Side-chain preferences of a nanobody against the RNA-binding domain of Rho

A protein surface that mixes exposed hydrocarbon with charged and polar groups asks two things of a binder: to cover the nonpolar patches, and to compensate the polar groups it strips of water. The RNA-binding domain of transcription termination factor Rho from Borreliella burgdorferi presents such a site, where a helix carrying leucine and phenylalanine adjoins strands and loops bearing both charges. No binding was measured; all structures and outcomes here are computed predictions.

The target sequence is: DVLFTGVLDVLSDGYGFLRTASNSYLSGGNDVYVSPSQIRLFNLRTGDILYGQIRSPRDGERFFAMVKIKSINDQD

The starting nanobody is: QVQLVESGGGLVQPGGSLRLSCAASGRTFSDYIMNWVRQPPGKGLEWVSGISWDGSRSVYADSVEGRFTIIRDNDKKMVYLQMTSLKTEDTAVYYCAKDPPYEEDLREEVASEGQGTQVTVSS

Folding the sequences together gives this model.
Amino acid sequence: DVLFTGVLDVLSDGYGFLRTASNSYLSGGNDVYVSPSQIRLFNLRTGDILYGQIRSPRDGERFFAMVKIKSINDQD
Amino acid sequence: QVQLVESGGGLVQPGGSLRLSCAASGRTFSDYIMNWVRQPPGKGLEWVSGISWDGSRSVYADSVEGRFTIIRDNDKKMVYLQMTSLKTEDTAVYYCAKDPPYEEDLREEVASEGQGTQVTVSS
Repeated sequence: DVLFTGVLDVLSDGYGFLRTASNSYLSGGNDVYVSPSQIRLFNLRTGDILYGQIRSPRDGERFFAMVKIKSINDQD
Repeated sequence: QVQLVESGGGLVQPGGSLRLSCAASGRTFSDYIMNWVRQPPGKGLEWVSGISWDGSRSVYADSVEGRFTIIRDNDKKMVYLQMTSLKTEDTAVYYCAKDPPYEEDLREEVASEGQGTQVTVSS
């Protein structure tokens, strides 16, 4: 389990990705997936800062994925 | 790993009620958001509902909101879907799934390790 902080970018398909300055300049800037369920459950929107647990890609996956959100914009 | 077994499906008339169960195994059940998804005959998977790891938040597809209730019991490692006011368009195989969907399941579609449970709403 790895802790990560990034800024959410919600895409038109309903899922999103976490972005940081270090993520966004070509190398992995769109690599932390945030599921539609998480976006819906927590009323997330583009620009929200998420802190939480991520997991590395498994077989056939291309992205890290948010598993458990610990805070949103510094609020639990 | 979390392993999931769905049950509780059956044949019911329109307007009826049914409660689906999802039995989970594995020590990390309470770490996951849990979803119900369904596959209507001849169609792809359709997300139905999700519930946060502690059960404090739940969310529903527009088509089922007000009629379905998702519940979890972390002590028993169970997720339920209480369905009421059932309609013929609710006919589908229902699956529970952990979120995010990419672990050992199919890449773009949510699937459980179980076979799902058939719900048929017919007069």

Numbering is sequential along each chain and follows no antibody scheme. Target residues are introduced by "Rho", and all others belong to the binder. Each design is made from, and compared with, the best so far, called the parent.

The first design combines W53Q, R57K, D105E and E109Q, and its computed binding is slightly weaker. Gln53 only grazes the surface where tryptophan covered Rho Phe42, Lys68 and Ile69, and Lys57 lacks arginine's hydrogen bond to the Rho Leu41 backbone. Glu105 gains salt bridges to Rho Arg55 and Arg58 but approaches the like-charged Rho Glu61. The starting design remains the parent.

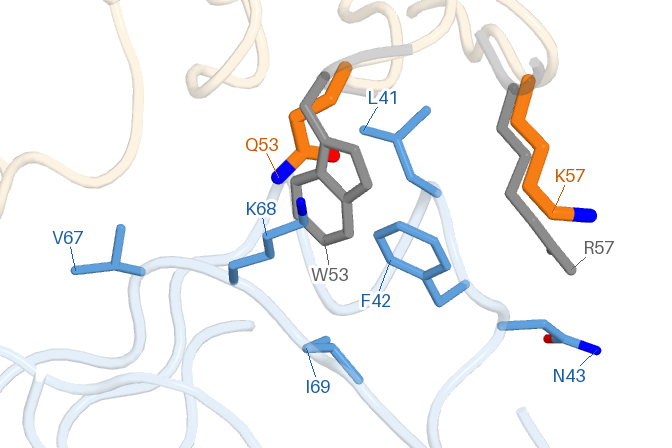
W53Q and R57K near Rho Leu41, Phe42 and Lys68, with old side chains gray, new ones orange and target residues blue. Here and below, any dashes link polar atoms that lie close in one sampled model; a bond that most other predictions lack is treated as absent in the text.

With W53Q, R57K, P101L and E103P, the binder ends up with better predicted binding. The Leu101 backbone hydrogen-bonds to Rho Tyr33, which proline hardly reached, and position 103 exchanges a backbone hydrogen bond to Rho Glu61 for packing against Rho Tyr15 and Tyr33. Proline suits aromatic faces, although its contribution is not isolated. All four substitutions are carried forward.

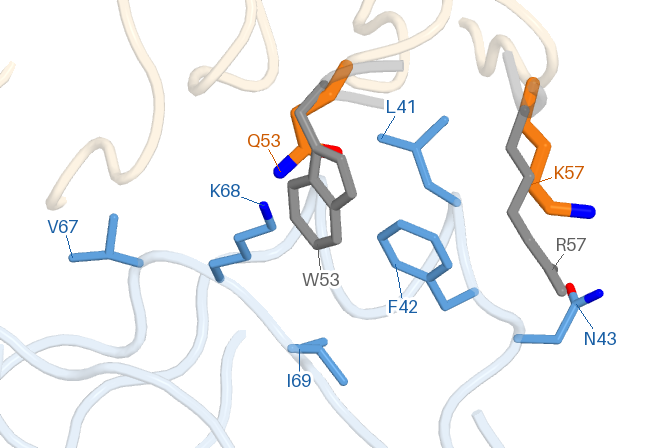
W53Q and R57K beside Rho Leu41, Phe42, Val67 and Lys68.

D99L with Y102I brings a large predicted regression from this parent. The pair removes the side chains that hydrogen-bond to Rho Ser35 and Glu61, respectively, and the binder can no longer be placed reliably.

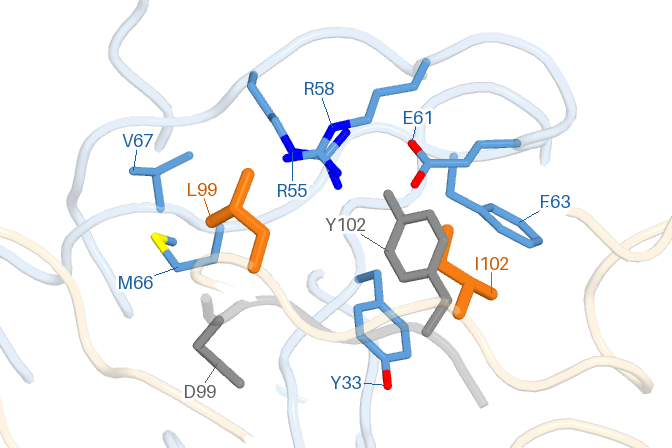
D99L and Y102I with Rho Tyr33, Glu61 and Phe63.

Computationally, the binder carrying K57M, D99L, P100L and D105Y binds comparably to the parent, which is retained. The pose shifts: Leu99 rests against Rho Ser37, which loses its hydrogen bonds to Asn35 and Trp47, while Ser52 and Gln53 settle against Rho Phe42 and Lys68. New packing may offset the lost polar contacts.

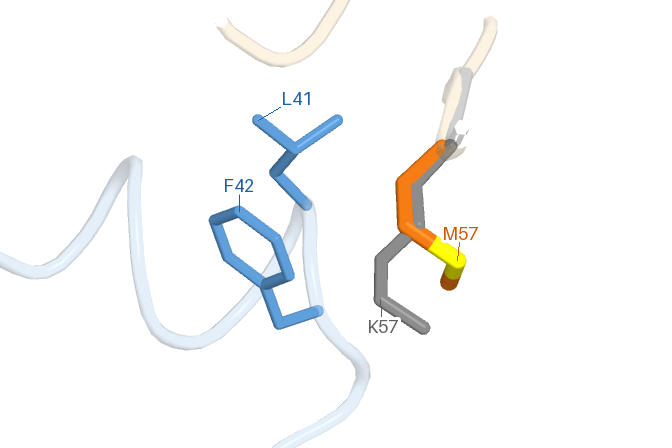
K57M at Rho Leu41 and Phe42, with the old binder laid onto the new pose.

S58I with L101S appears, in the model, to impair binding severely. Position 58 stays peripheral, but Ser101 hydrogen-bonds to Rho Arg58 and Glu61 in a shifted pose, and Tyr102 leaves Rho Tyr33. The small polar residue may draw the loop away from its packing.

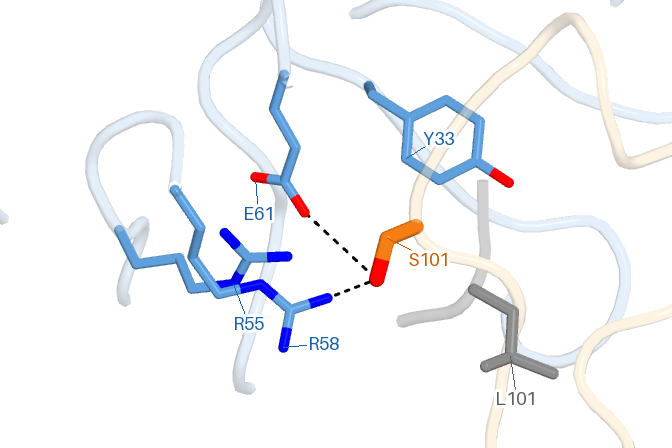
L101S among Rho Tyr33, Arg55, Arg58 and Glu61.

The Q53W variant shows reduced predicted binding. The restored tryptophan lies against Rho Phe42 and Lys68, and Asp31 regains a starting salt bridge to that lysine, but Lys57 loses Rho Phe42. The larger ring may cost its neighbors more than it contributes.

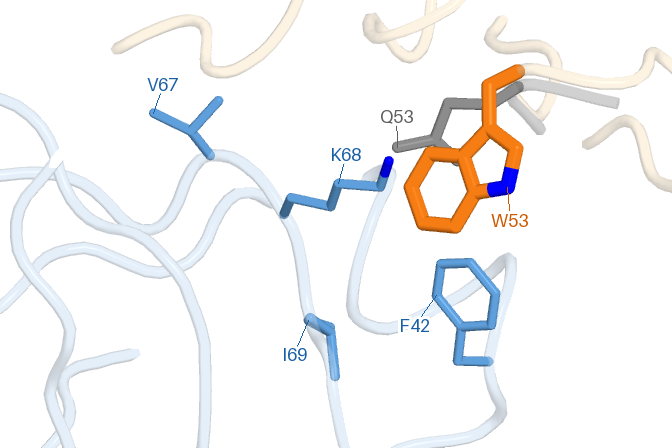
Q53W beside Rho Phe42 and Lys68.

For G50M with Q53W, computed binding is far weaker, and no dependable pose emerges. Gly50 lies at the edge of Rho Leu41, so methionine may lack room there, compounding the cost of tryptophan.

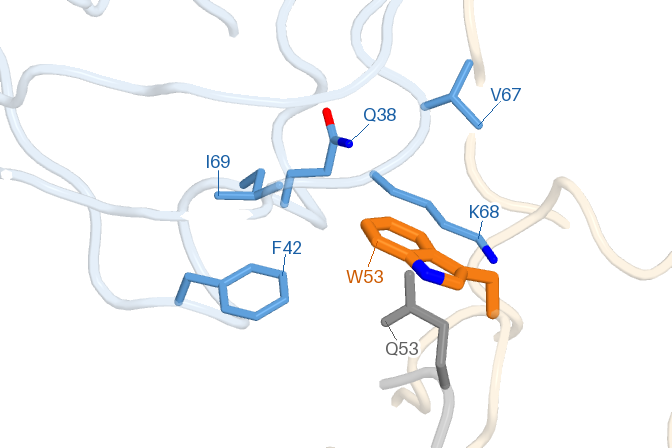
Q53W with Rho Gln38, Phe42 and Lys68.

As for K57R, the binder is predicted to bind worse. Arginine covers Rho Leu41 and Phe42 as lysine does, and adds a hydrogen bond to the Rho Leu41 backbone. These contacts do not explain the loss, and Lys57 stays.

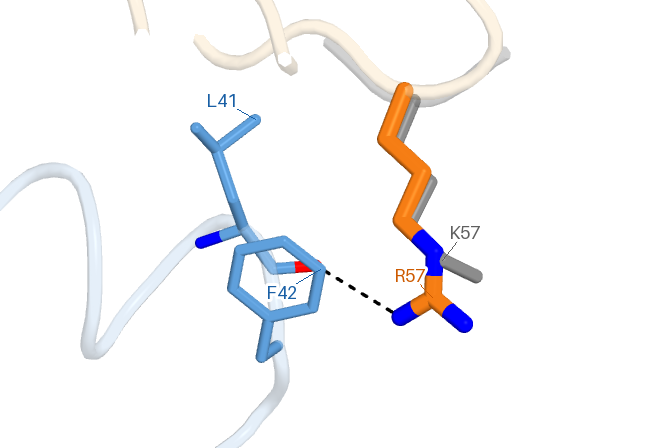
K57R against Rho Leu41 and Phe42.

Y102L with P103F gives essentially no predicted change from the parent and is not adopted. Leu102 gives up tyrosine's hydrogen bonds but still lies against Rho Tyr33 and Glu61, while Phe103 keeps contact with Rho Tyr15. Packing may matter more here than the tyrosine hydroxyl.

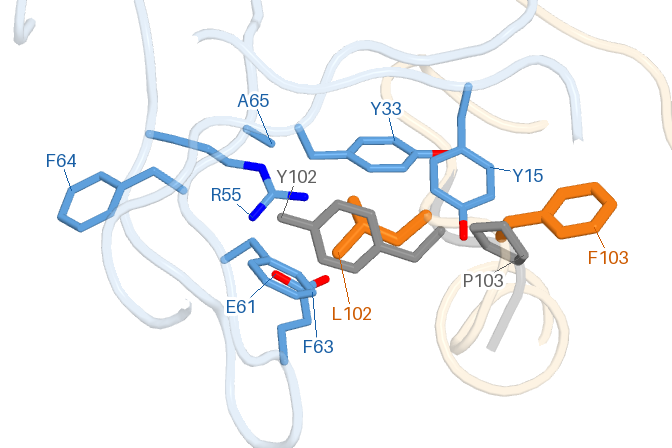
Y102L and P103F near Rho Tyr15, Tyr33 and Glu61.

Computationally, the binder carrying D31N compares favorably with the parent and replaces it. Asp31 has no steady partner in that parent, and asparagine only brushes Rho Gln53, Val67 and Lys68. A plausible reason is that a neutral amide is easier to shield from water than a carboxylate.

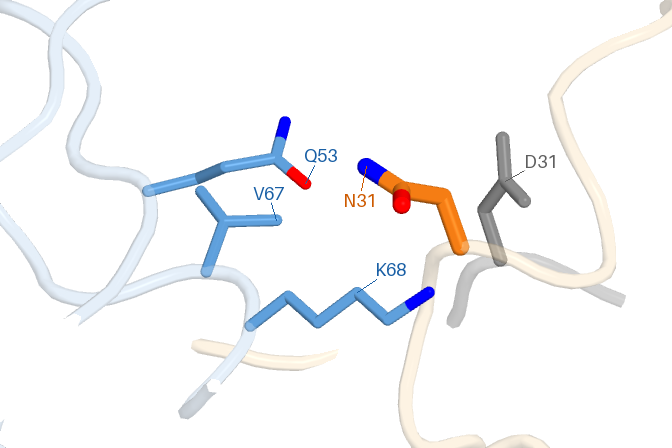
D31N near Rho Gln53, Val67 and Lys68.

Together, G50W, S58F, D99T and E109K appear to impair modelled binding greatly, leaving no trustworthy pose. They add bulk near Rho Leu41, replace the aspartate bonded to Rho Ser35 and reverse the charge paired with Rho Arg58. Their effects cannot be separated.

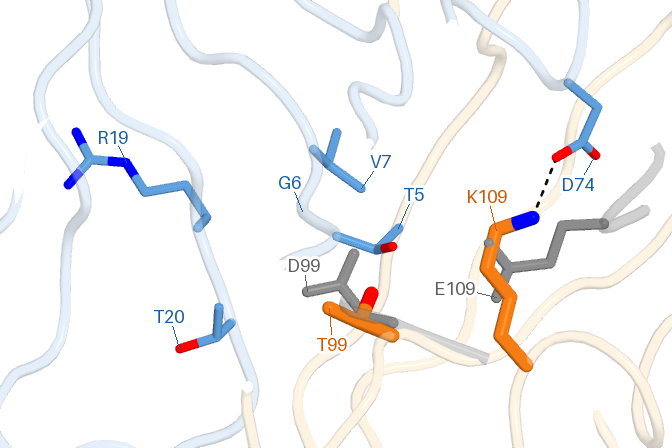
D99T and E109K with Rho Thr5, Arg19 and Asp74, the old binder laid onto the new pose.

The variant with Q53W, K57R, S58A and D105S shows sharply reduced predicted binding. Tryptophan replaces a glutamine that now hydrogen-bonds to the Rho Val67 backbone, and new bonds, including one from Ser105 to Rho Glu61, do not compensate. This agrees with the separate losses from Q53W and K57R.

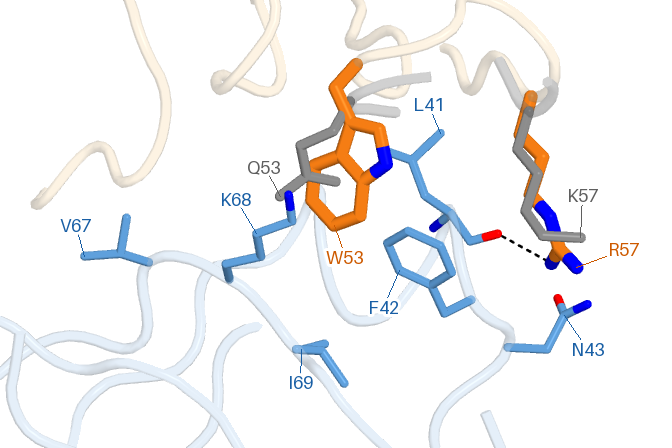
Q53W and K57R beside Rho Leu41, Phe42 and Val67.

For N31L with V59L, computed binding is tighter. Leu31 lies against Rho Val67 and Lys68, which asparagine only skimmed, and probably suits both the valine and the lysine's hydrocarbon stem. Leu59 keeps valine's contacts with Rho Arg40 and Leu41 and reaches Rho Ser37, which loses its hydrogen bond to Trp47. This design becomes the parent.

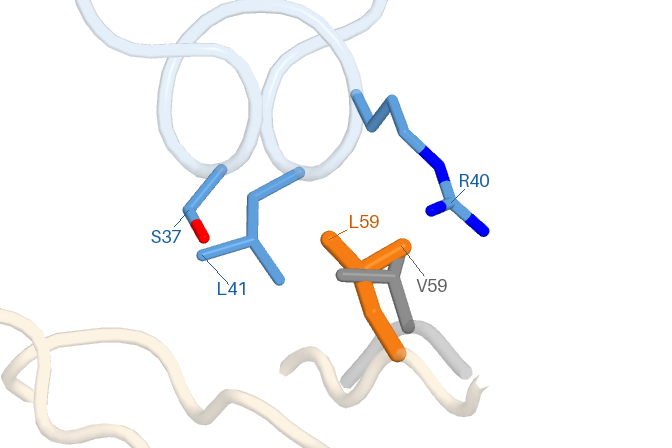
V59L at Rho Ser37, Arg40 and Leu41.

With Q53W and L59V, the binder ends up far worse in the prediction. The pose shifts, Trp53 finds no steady contact to replace glutamine's hydrogen bond, and Leu31 and Tyr32 both leave Rho Val67.

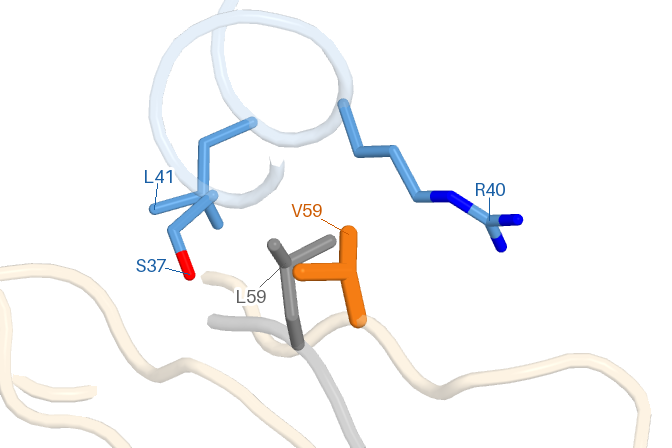
L59V beside Rho Ser37, Arg40 and Leu41.

D99Q alone is a large predicted regression, with no reliable placement of the binder. Glutamine can also form hydrogen bonds, so the contact with Rho Ser35 may need aspartate's shorter reach or its charge. Leucine was tolerated here only alongside other substitutions in a shifted pose.

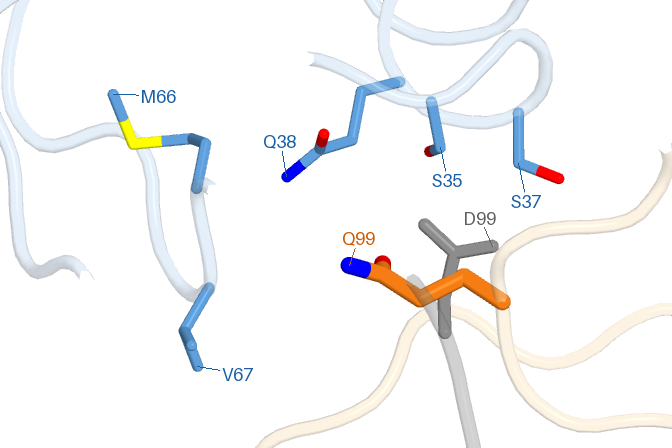
D99Q with Rho Ser35, Ser37 and Gln38.

Computationally, the binder carrying E109R binds much like the parent, which stands. Arg109 loses glutamate's salt bridge to Rho Arg58, but Asp105 takes up that pairing, perhaps cancelling the loss. The charge reversal also removes a like charge near Rho Glu61.

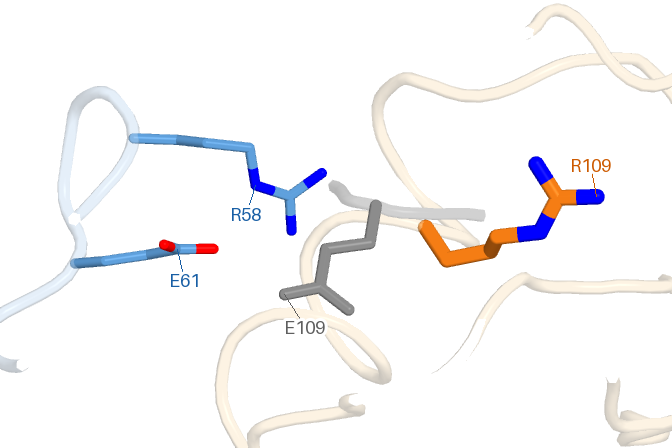
E109R near Rho Arg58 and Glu61.

L59V alone appears to have little effect on predicted binding, and Leu59 is kept. Valine withdraws from Rho Ser37, and Trp47 recovers its hydrogen bond there. This points to N31L as the source of the earlier gain, and to Q53W as the main liability when paired with L59V.

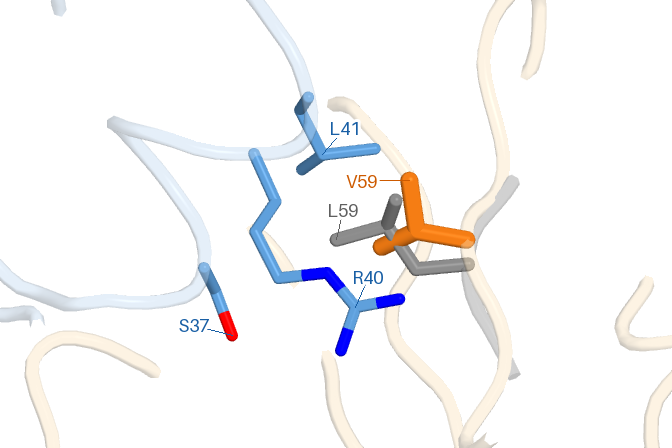
L59V facing Rho Ser37, Arg40 and Leu41.

The variant with Y32W and L59Y shows greatly reduced predicted binding and no credible pose. Tyr32 sits against Rho Val67 and Leu59 against the target helix, so either enlargement may overfill an occupied space.

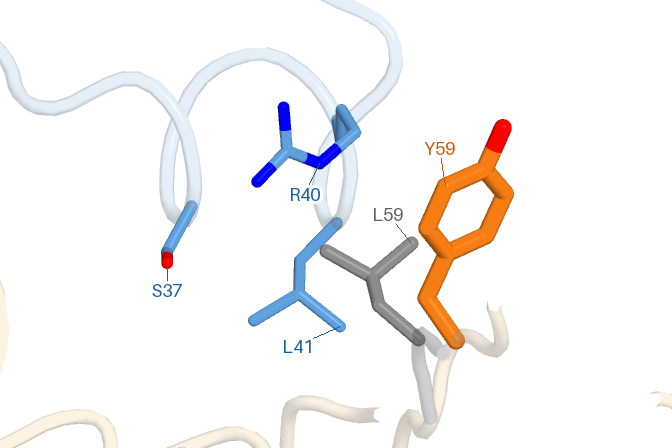
L59Y with Rho Ser37, Arg40 and Leu41.

For L31E, computed binding is far weaker. Glutamate abandons leucine's packing and scarcely reaches Rho Lys68 despite their opposite charges, while Gln53 loses its bond to the Rho Val67 backbone. As with aspartate, a carboxylate seems poorly suited here.

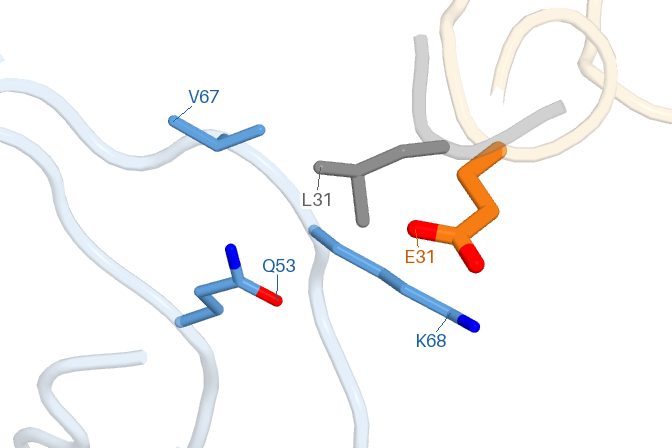
L31E near Rho Gln53, Val67 and Lys68.

The best design is therefore the one that introduced N31L and V59L. It differs from the start by D31L, W53Q, R57K, V59L, P101L and E103P, has a confidently modelled interface, and is predicted to bind far better.

Its sequence is: QVQLVESGGGLVQPGGSLRLSCAASGRTFSLYIMNWVRQPPGKGLEWVSGISQDGSKSLYADSVEGRFTIIRDNDKKMVYLQMTSLKTEDTAVYYCAKDPLYPEDLREEVASEGQGTQVTVSS

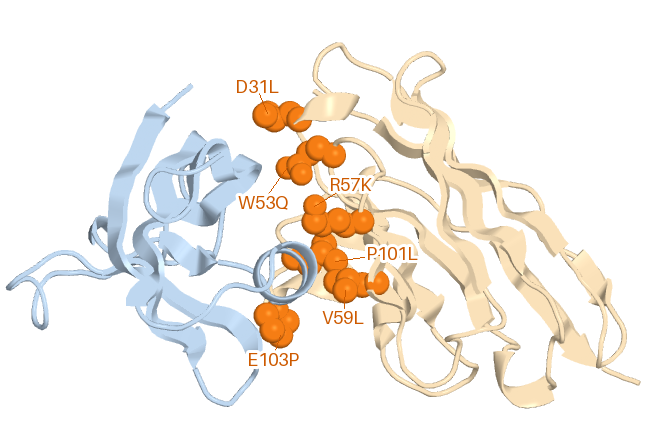
The final complex, with the target pale blue, the binder pale orange and side chains that differ from the start as orange spheres.

The predictions favor nonpolar cover for Rho Val67 and Lys68, supplied by Leu31 with Tyr32 alongside, and a glutamine at 53 that bonds to the adjacent target backbone. Ile33, Trp47, Lys57 and either leucine or valine at 59 cover the target helix, while Asn35 and Asp99 provide short polar partners for Rho Ser37 and Ser35. Pro100, Leu101 and Tyr102 engage Rho Tyr33 through packing and a backbone hydrogen bond, whereas the salt bridge from Glu109 appears replaceable.

They disfavor an acid at 31, tryptophan at 53, arginine at 57 and glutamine at 99. Added bulk at 32 or 50, an aromatic ring at 59 and serine at 101 are also suspect, although each was tried only in combination. At this site, an extra hydrogen bond or salt bridge is a poor guide to predicted affinity unless the neighboring contacts are weighed with it.